Biochemist: What surface does this 87-residue minibinder cover on its target, a bacterial antitoxin?

Target: MDAFTIRDLRERTGDLIRDAEQGKLSVITKHGQPVFVAVPFDEALLKEGVGVALAVKLFDDEVVSIGKAARIAGMPQGEFIDHLGALKIPVVRYGKEELQRELAAFE

Starting binder: ENYEKDRIRFTEEIEELEDEVRYLKRIAEGDDAEIAKKFLRALKRLDREINSPSTWTKALVKRLEKKVAKMKKLVSGFKELVLAYNQ

Here is the predicted structure of the unmutated complex.
Amino acid sequence: MDAFTIRDLRERTGDLIRDAEQGKLSVITKHGQPVFVAVPFDEALLKEGVGVALAVKLFDDEVVSIGKAARIAGMPQGEFIDHLGALKIPVVRYGKEELQRELAAFE
Amino acid sequence: ENYEKDRIRFTEEIEELEDEVRYLKRIAEGDDAEIAKKFLRALKRLDREINSPSTWTKALVKRLEKKVAKMKKLVSGFKELVLAYNQ
Repeated sequence: MDAFTIRDLRERTGDLIRDAEQGKLSVITKHGQPVFVAVPFDEALLKEGVGVALAVKLFDDEVVSIGKAARIAGMPQGEFIDHLGALKIPVVRYGKEELQRELAAFE
Repeated sequence: ENYEKDRIRFTEEIEELEDEVRYLKRIAEGDDAEIAKKFLRALKRLDREINSPSTWTKALVKRLEKKVAKMKKLVSGFKELVLAYNQ
């Protein structure tokens, strides 16, 4: 996800459009504070609405956890995981045993 | 060959991961808090690997890059595990 200032909206509009055409979210900031998010107008937005489309892109960009993404989407976490699967977006989930096993390599 | 920029970058990345794991430890319950402690030990060990060598090589940089990248993925996975129970 790329960040654009208010000045960037006037001077880098082409970059913002190109990012959206590539399916990237952009956050617009004023004085370093987020003001709004530009969501690509794609098939997901048309079919699922902005809430679900935003949640998917925020999760895919690793901006939010799976649980928070599900809440943004307005659906139970299990249903949201199924939705991600239908979109072929990988959900990397580590169990406690897997994490501990992987950490052993750092010993 | 000037590898000081790489050392600083790796050190900063580890410090950020340590801060995130310390936060997750504070909100974690039960076994998750023990897992957080294991993460902190692994991060401390990796920090020593970054700051112990007196001689840096391109091979060392590549090895440390892979280890730091793997640790980032594991911390992200731990974050998802912990935050799933906060909502």

Structural biologist: Mainly the C-terminal helix. The binder's second and third helices cover the target's hydrophobic Leu99, Leu103 and Phe106, with salt bridges to its Lys96 and Glu102. All structures and outcomes here are computational predictions, not experimental measurements.

Biochemist: Each design is compared with the best so far, the baseline. What does R45N do?

Structural biologist: Arg45, in the binder's second helix, rests against target Glu107. The design ranks about level with the baseline. Asparagine hydrogen-bonds to the backbone of target Phe106, perhaps an even trade.

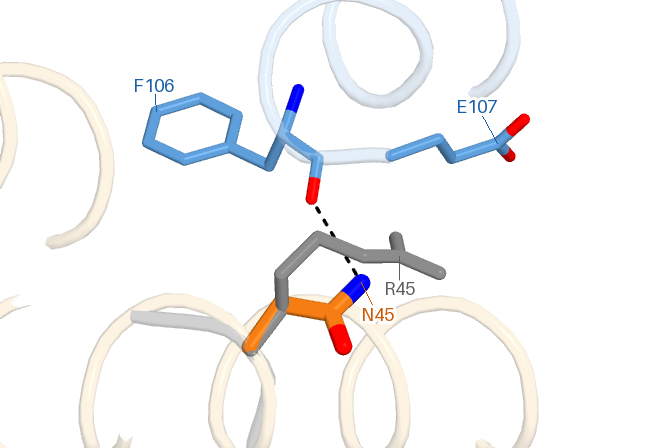
R45N near target Phe106 and Glu107, with the old side chain gray, the new one orange and target residues blue. Here and below, any dashes link polar atoms that lie close in one sampled model; a bond that most other predictions lack is treated as absent in the text.

Biochemist: What about I35E, L46N and M71F together?

Structural biologist: Binder Ile35 lies against target Lys96 and Gln100, Leu46 grazes target Phe106, and Met71 meets target Leu103 and Phe106. This design ranks worse and has no reliable placement. Making two hydrophobic positions polar may cost packing, but the effects cannot be separated.

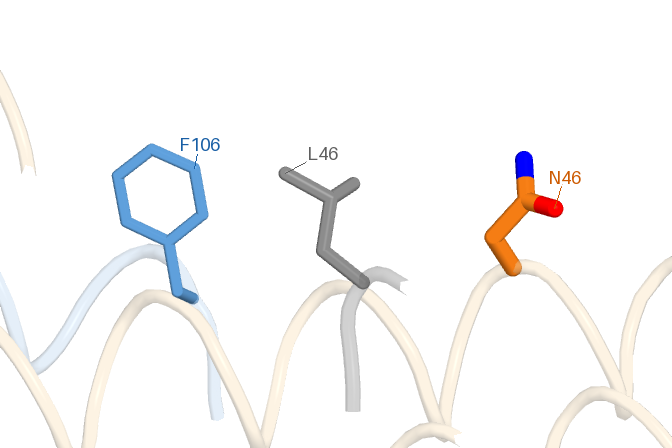
L46N near target Phe106.

Biochemist: And Q87W?

Structural biologist: The binder's terminal Gln87 hydrogen-bonds to target Arg71. Predicted binding is essentially unchanged. Tryptophan settles against target Val63, possibly offsetting the lost bond.

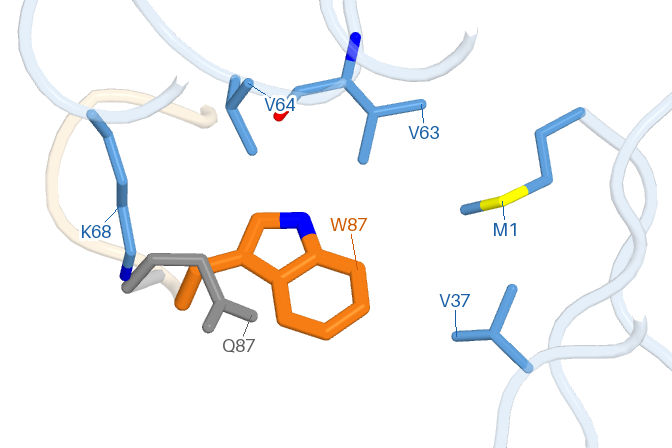
Q87W with target Val63, Val64 and Lys68.

Biochemist: How does R45K fare?

Structural biologist: It replaces the arginine beside target Glu107 and scores about the same. The charge is preserved, but the pose is too uncertain to interpret.

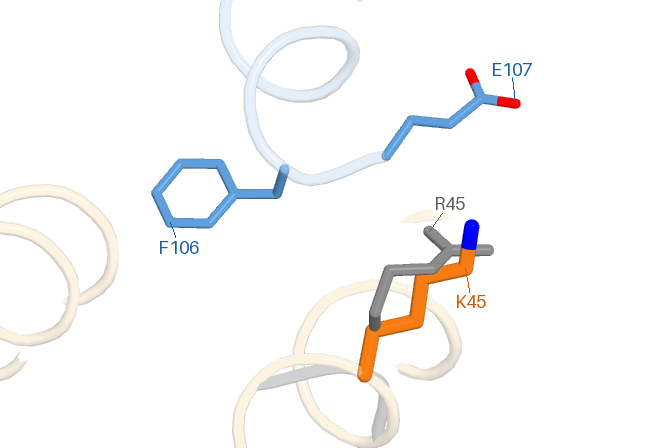
R45K near target Phe106 and Glu107.

Biochemist: What happens with L83I?

Structural biologist: Leu83, in the binder's third helix, only brushes target Ser65. The ranking hardly moves, and the isoleucine cannot be placed with confidence.

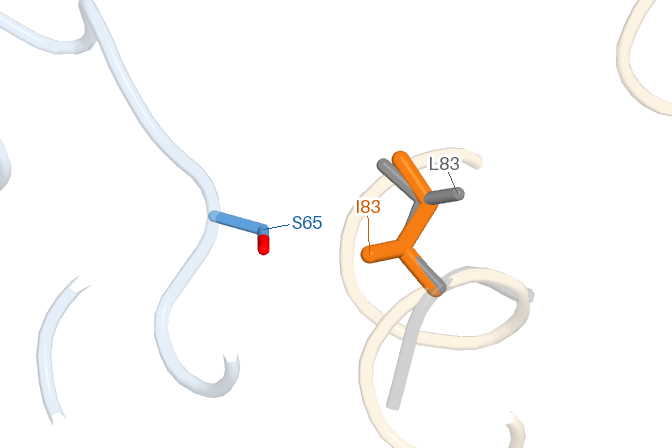
L83I beside target Ser65.

Biochemist: And Y85D?

Structural biologist: Binder Tyr85 has no consistent partner on the target. The change is predicted to boost binding and enters the baseline. Aspartate forms a salt bridge with target Lys96, a likely source of the gain, although binder Lys79 also picks up one with target Glu62.

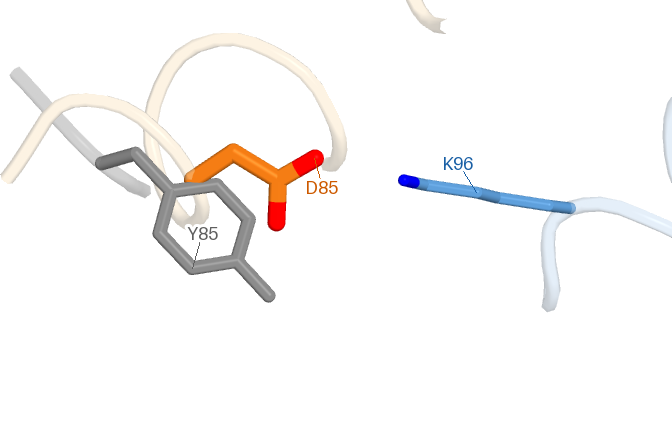
Y85D beside target Lys96.

Biochemist: What does K70R do?

Structural biologist: Binder Lys70 pairs with target Glu102 and leans on target Phe106. The design scores below the baseline. Arginine keeps both contacts, so they do not explain the drop, but the bridge from binder Lys79 to target Glu62 disappears, which may matter.

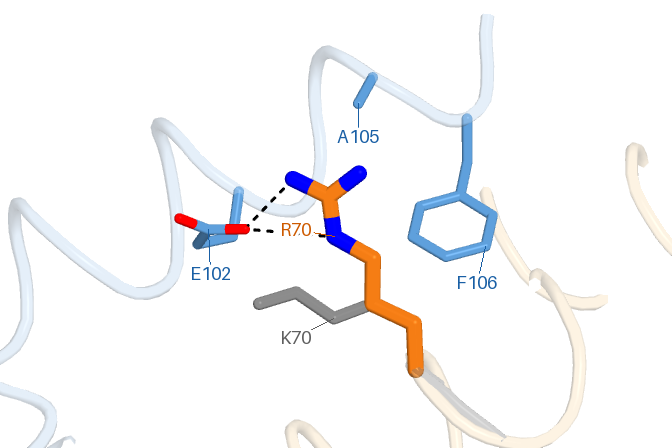
K70R with target Glu102, Ala105 and Phe106.

Biochemist: How about D31E, S76N and G77A?

Structural biologist: Binder Asp31 pairs with target Lys96, Ser76 hydrogen-bonds to target Glu62, and Gly77 skims target Val92 and Tyr94. The combination ranks worse. Glutamate keeps the salt bridge and alanine meets target Tyr94, but asparagine finds no stable partner. Binder Lys79 also leaves target Glu62, so losing that region may be the cost.

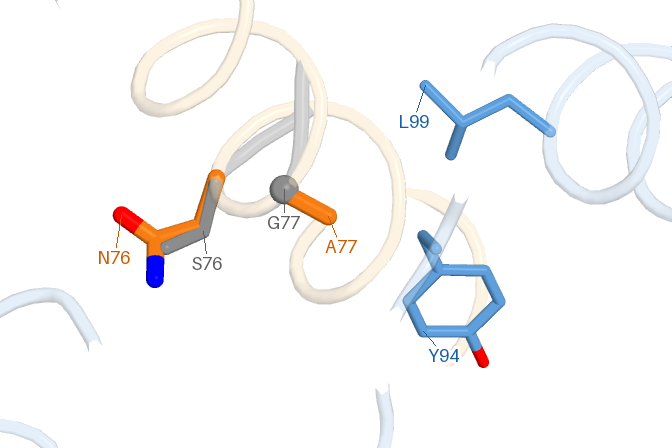
G77A and S76N with target Tyr94 and Leu99.

Biochemist: And F78L?

Structural biologist: Binder Phe78 sits against target Leu99. The change is predicted to diminish binding. Leucine scarcely reaches that residue, and binder Phe39 and Leu74 lose it too, suggesting that the ring's bulk supports the surrounding packing.

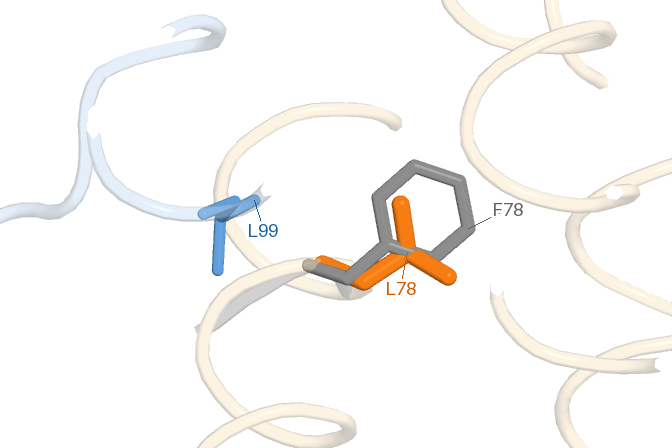
F78L beside target Leu99.

Biochemist: What does S76N do alone?

Structural biologist: It replaces the serine bonded to target Glu62, and the design scores below the baseline. Asparagine again lacks a steady partner, and binder Lys79 loses its bridge to that glutamate. In this pose, the shorter serine seems to fit better.

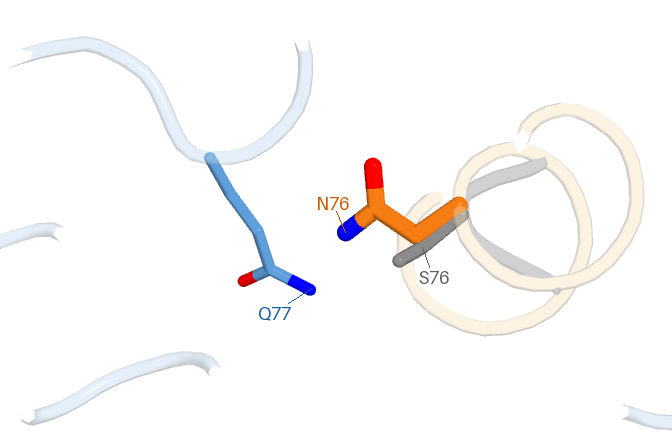
S76N near target Gln77.

Biochemist: What about K38H, F78V and A84V?

Structural biologist: Binder Lys38 hydrogen-bonds to target Gln100, Phe78 covers target Leu99, and Ala84 grazes target Ser65. Together the changes rank worse. Histidine loses the bond and only brushes target Leu103. Binder Val78 still reaches target Leu99, while Val84 has no lasting contact. Binder Met71 and Leu74 also lose some packing, so several losses may add up.

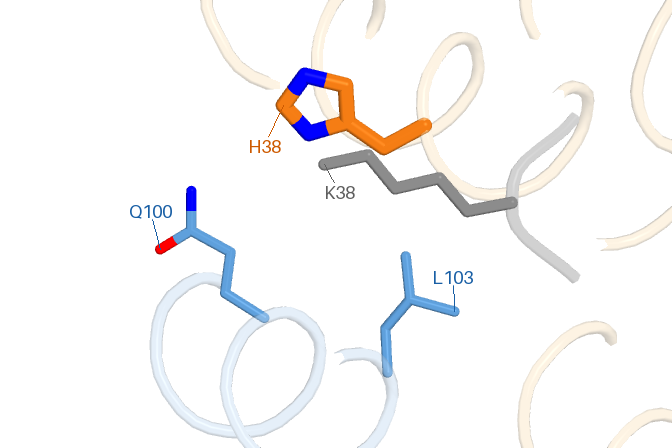
K38H with target Gln100 and Leu103.

Biochemist: And K67R?

Structural biologist: Binder Lys67 lies against target Phe106. This design roughly ties with the baseline, which stays. Arginine keeps that contact and adds a hydrogen bond to the backbone of target Ala105, without evident benefit.

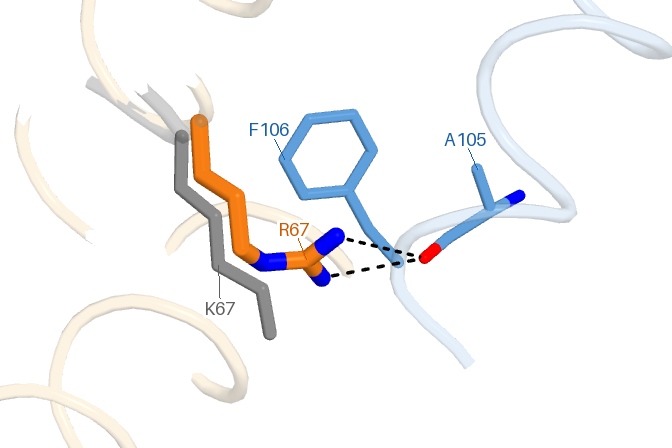
K67R with target Ala105 and Phe106.

Biochemist: What if K67R comes with A69L and E80M?

Structural biologist: Binder Lys67 touches target Phe106, Ala69 has no regular partner, and Glu80 meets target Ser65 and Ile66, bonding to the latter's backbone. The design ranks better, and all three changes carry forward. The pose shifts: leucine reaches target Gln77 and Ile81, methionine lies on target Lys88 and Pro90, and binder Lys79 leaves target Glu62. Arginine repeats the contacts it makes alone, so the new hydrophobic packing is the likelier cause, though neither of the other changes is isolated.

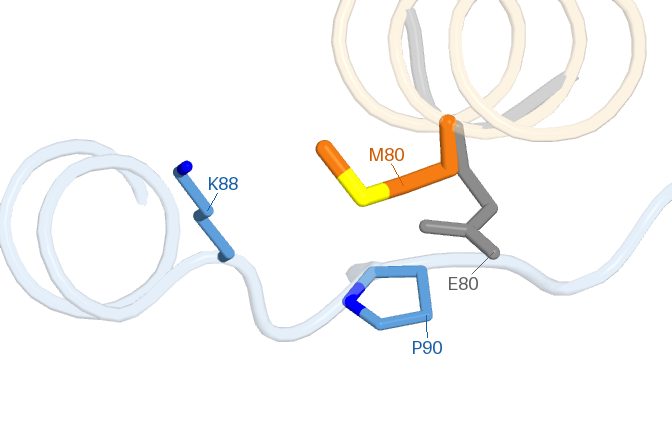
E80M with target Lys88 and Pro90.

Biochemist: How do R45H, R67Y and K73L fare?

Structural biologist: Binder Arg45 touches target Glu107, and Arg67 holds target Ala105 and Phe106. Binder Lys73 hydrogen-bonds to target Gln77 while lying across target Ile81 and Val91. The design scores far below the baseline. Histidine makes only glancing contact, while tyrosine and leucine keep the packing without the hydrogen bonds. Binder Lys72 and Ser76 also lose bonds to the target backbone, so lost polar contacts plausibly contribute.

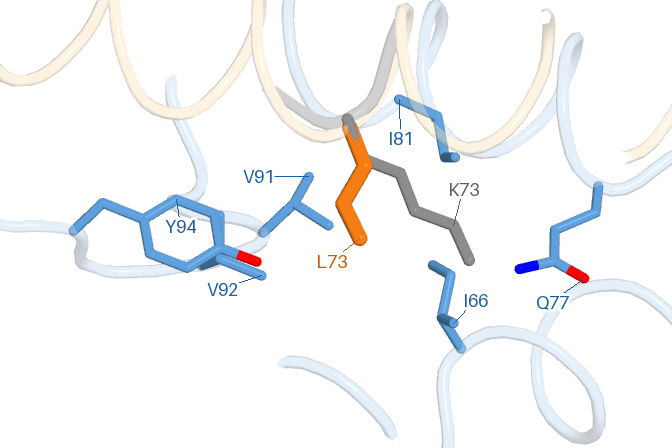
K73L with target Gln77, Ile81 and Val91.

Biochemist: And A42V?

Structural biologist: Binder Ala42 rests on target Phe106. Valine is predicted to diminish binding. It touches target Leu103, Phe106 and Glu107, but binder Lys38 loses target Gln100 and binder Arg45 loses target Glu107. The branched side chain may displace its neighbours.

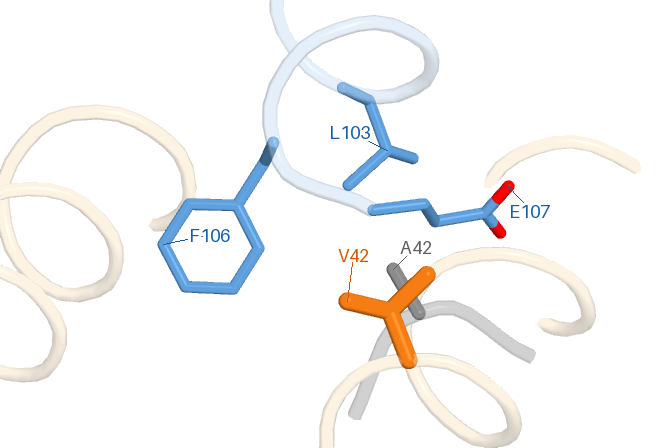
A42V with target Leu103, Phe106 and Glu107.

Biochemist: What does S76N do on this baseline?

Structural biologist: Binder Ser76 now touches target Val91 and bonds to its backbone. The design scores above the baseline and replaces it. Asparagine hydrogen-bonds to the backbones of target Ile89 and Val91 and also contacts target Pro90. The shifted pose apparently offers its amide partners that the earlier pose does not.

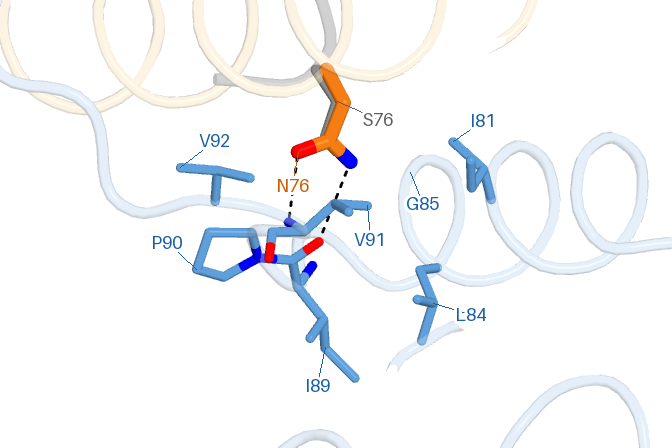
S76N with target Ile89, Pro90 and Val91.

Biochemist: What about K38L, N76E and L81I?

Structural biologist: Binder Lys38 bonds to target Gln100, Asn76 holds that backbone stretch, and Leu81 lies against target Lys96 and Leu99. This ranks far worse, with no dependable pose. Glutamate cannot donate hydrogen bonds as asparagine does, and leucine cannot replace lysine's, but the cause remains uncertain.

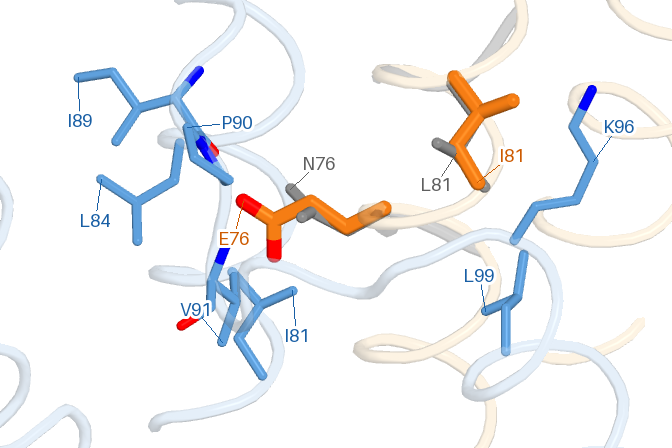
N76E and L81I with target Ile89, Val91, Lys96 and Leu99.

Biochemist: And L74R, N76F and L81F?

Structural biologist: Binder Leu74 nestles among target Tyr94, Leu99, Glu102, Leu103 and Phe106, while Asn76 and Leu81 have the partners just described. The changes are predicted to diminish binding sharply, and the pose is unresolved. Burying a charge and removing the amide could both hurt.

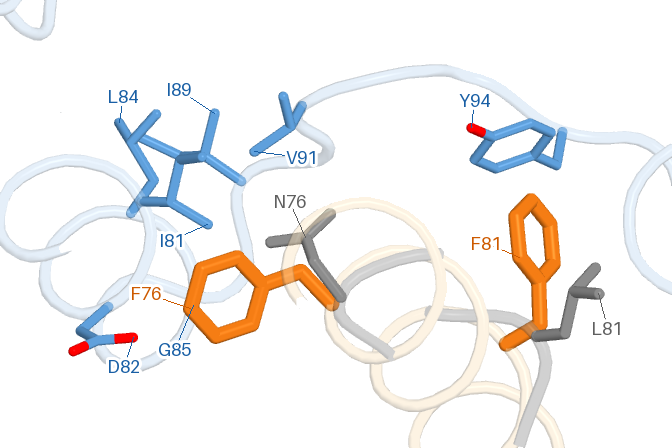
L81F and N76F with target Ile89, Val91 and Tyr94.

Biochemist: What does K79Q do?

Structural biologist: Binder Lys79 now hydrogen-bonds to the backbone of target Gly85. The design scores far below the baseline. The binder shifts, with glutamine touching target Ile66 and bonding to target Gln77 and the Gly67 backbone, while binder Ala42 and Leu69 lose contacts. Lysine may anchor the pose at the end of a target helix, where exposed carbonyls suit a positive charge.

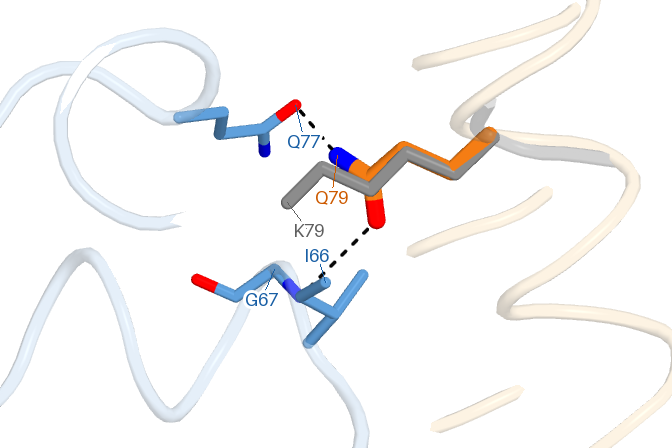
K79Q with target Ile66, Gly67 and Gln77.

Biochemist: Which design is best overall?

Structural biologist: The one carrying K67R, A69L, S76N, E80M and Y85D. It ranks far better than the start, and its interface is predicted with confidence.

Its sequence: ENYEKDRIRFTEEIEELEDEVRYLKRIAEGDDAEIAKKFLRALKRLDREINSPSTWTKALVKRLEKRVLKMKKLVNGFKMLVLADNQ

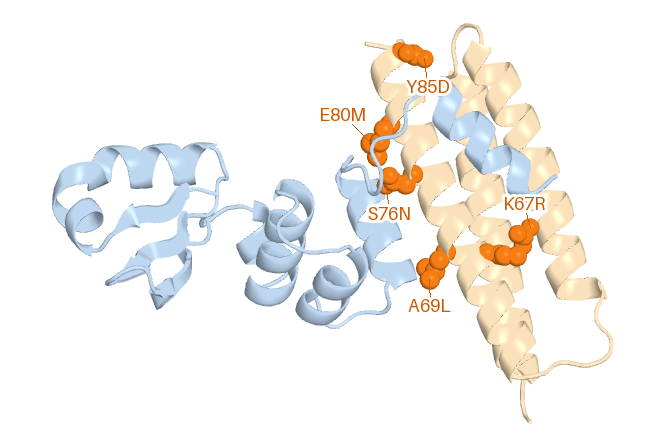
The whole final complex, with the target pale blue, the binder pale orange and side chains that differ from the start as orange spheres.

Biochemist: So what does this target want from a binder?

Structural biologist: The predictions favor a hydrophobic core of binder Phe39, Met71, Leu74, Phe78 and Leu81 over target Leu99, Leu103 and Phe106. Around it, they favor acidic binder residues at 32 and 85 for target Lys96, and lysine at 70 for target Glu102.

On the adjoining surface, they favor hydrophobic binder residues at 69 and 80, taken together, and lysine at 79 facing the backbone of target Gly85. Asparagine at 76 helps in the pose where it reaches the backbones of target Ile89 and Val91.

They disfavor shrinking binder Phe78, valine at 42, arginine at 70 and glutamine at 79, along with combinations that put charge into the core or strip away hydrogen bonds. An added contact is not enough, especially when neighbouring ones are lost to make room for it.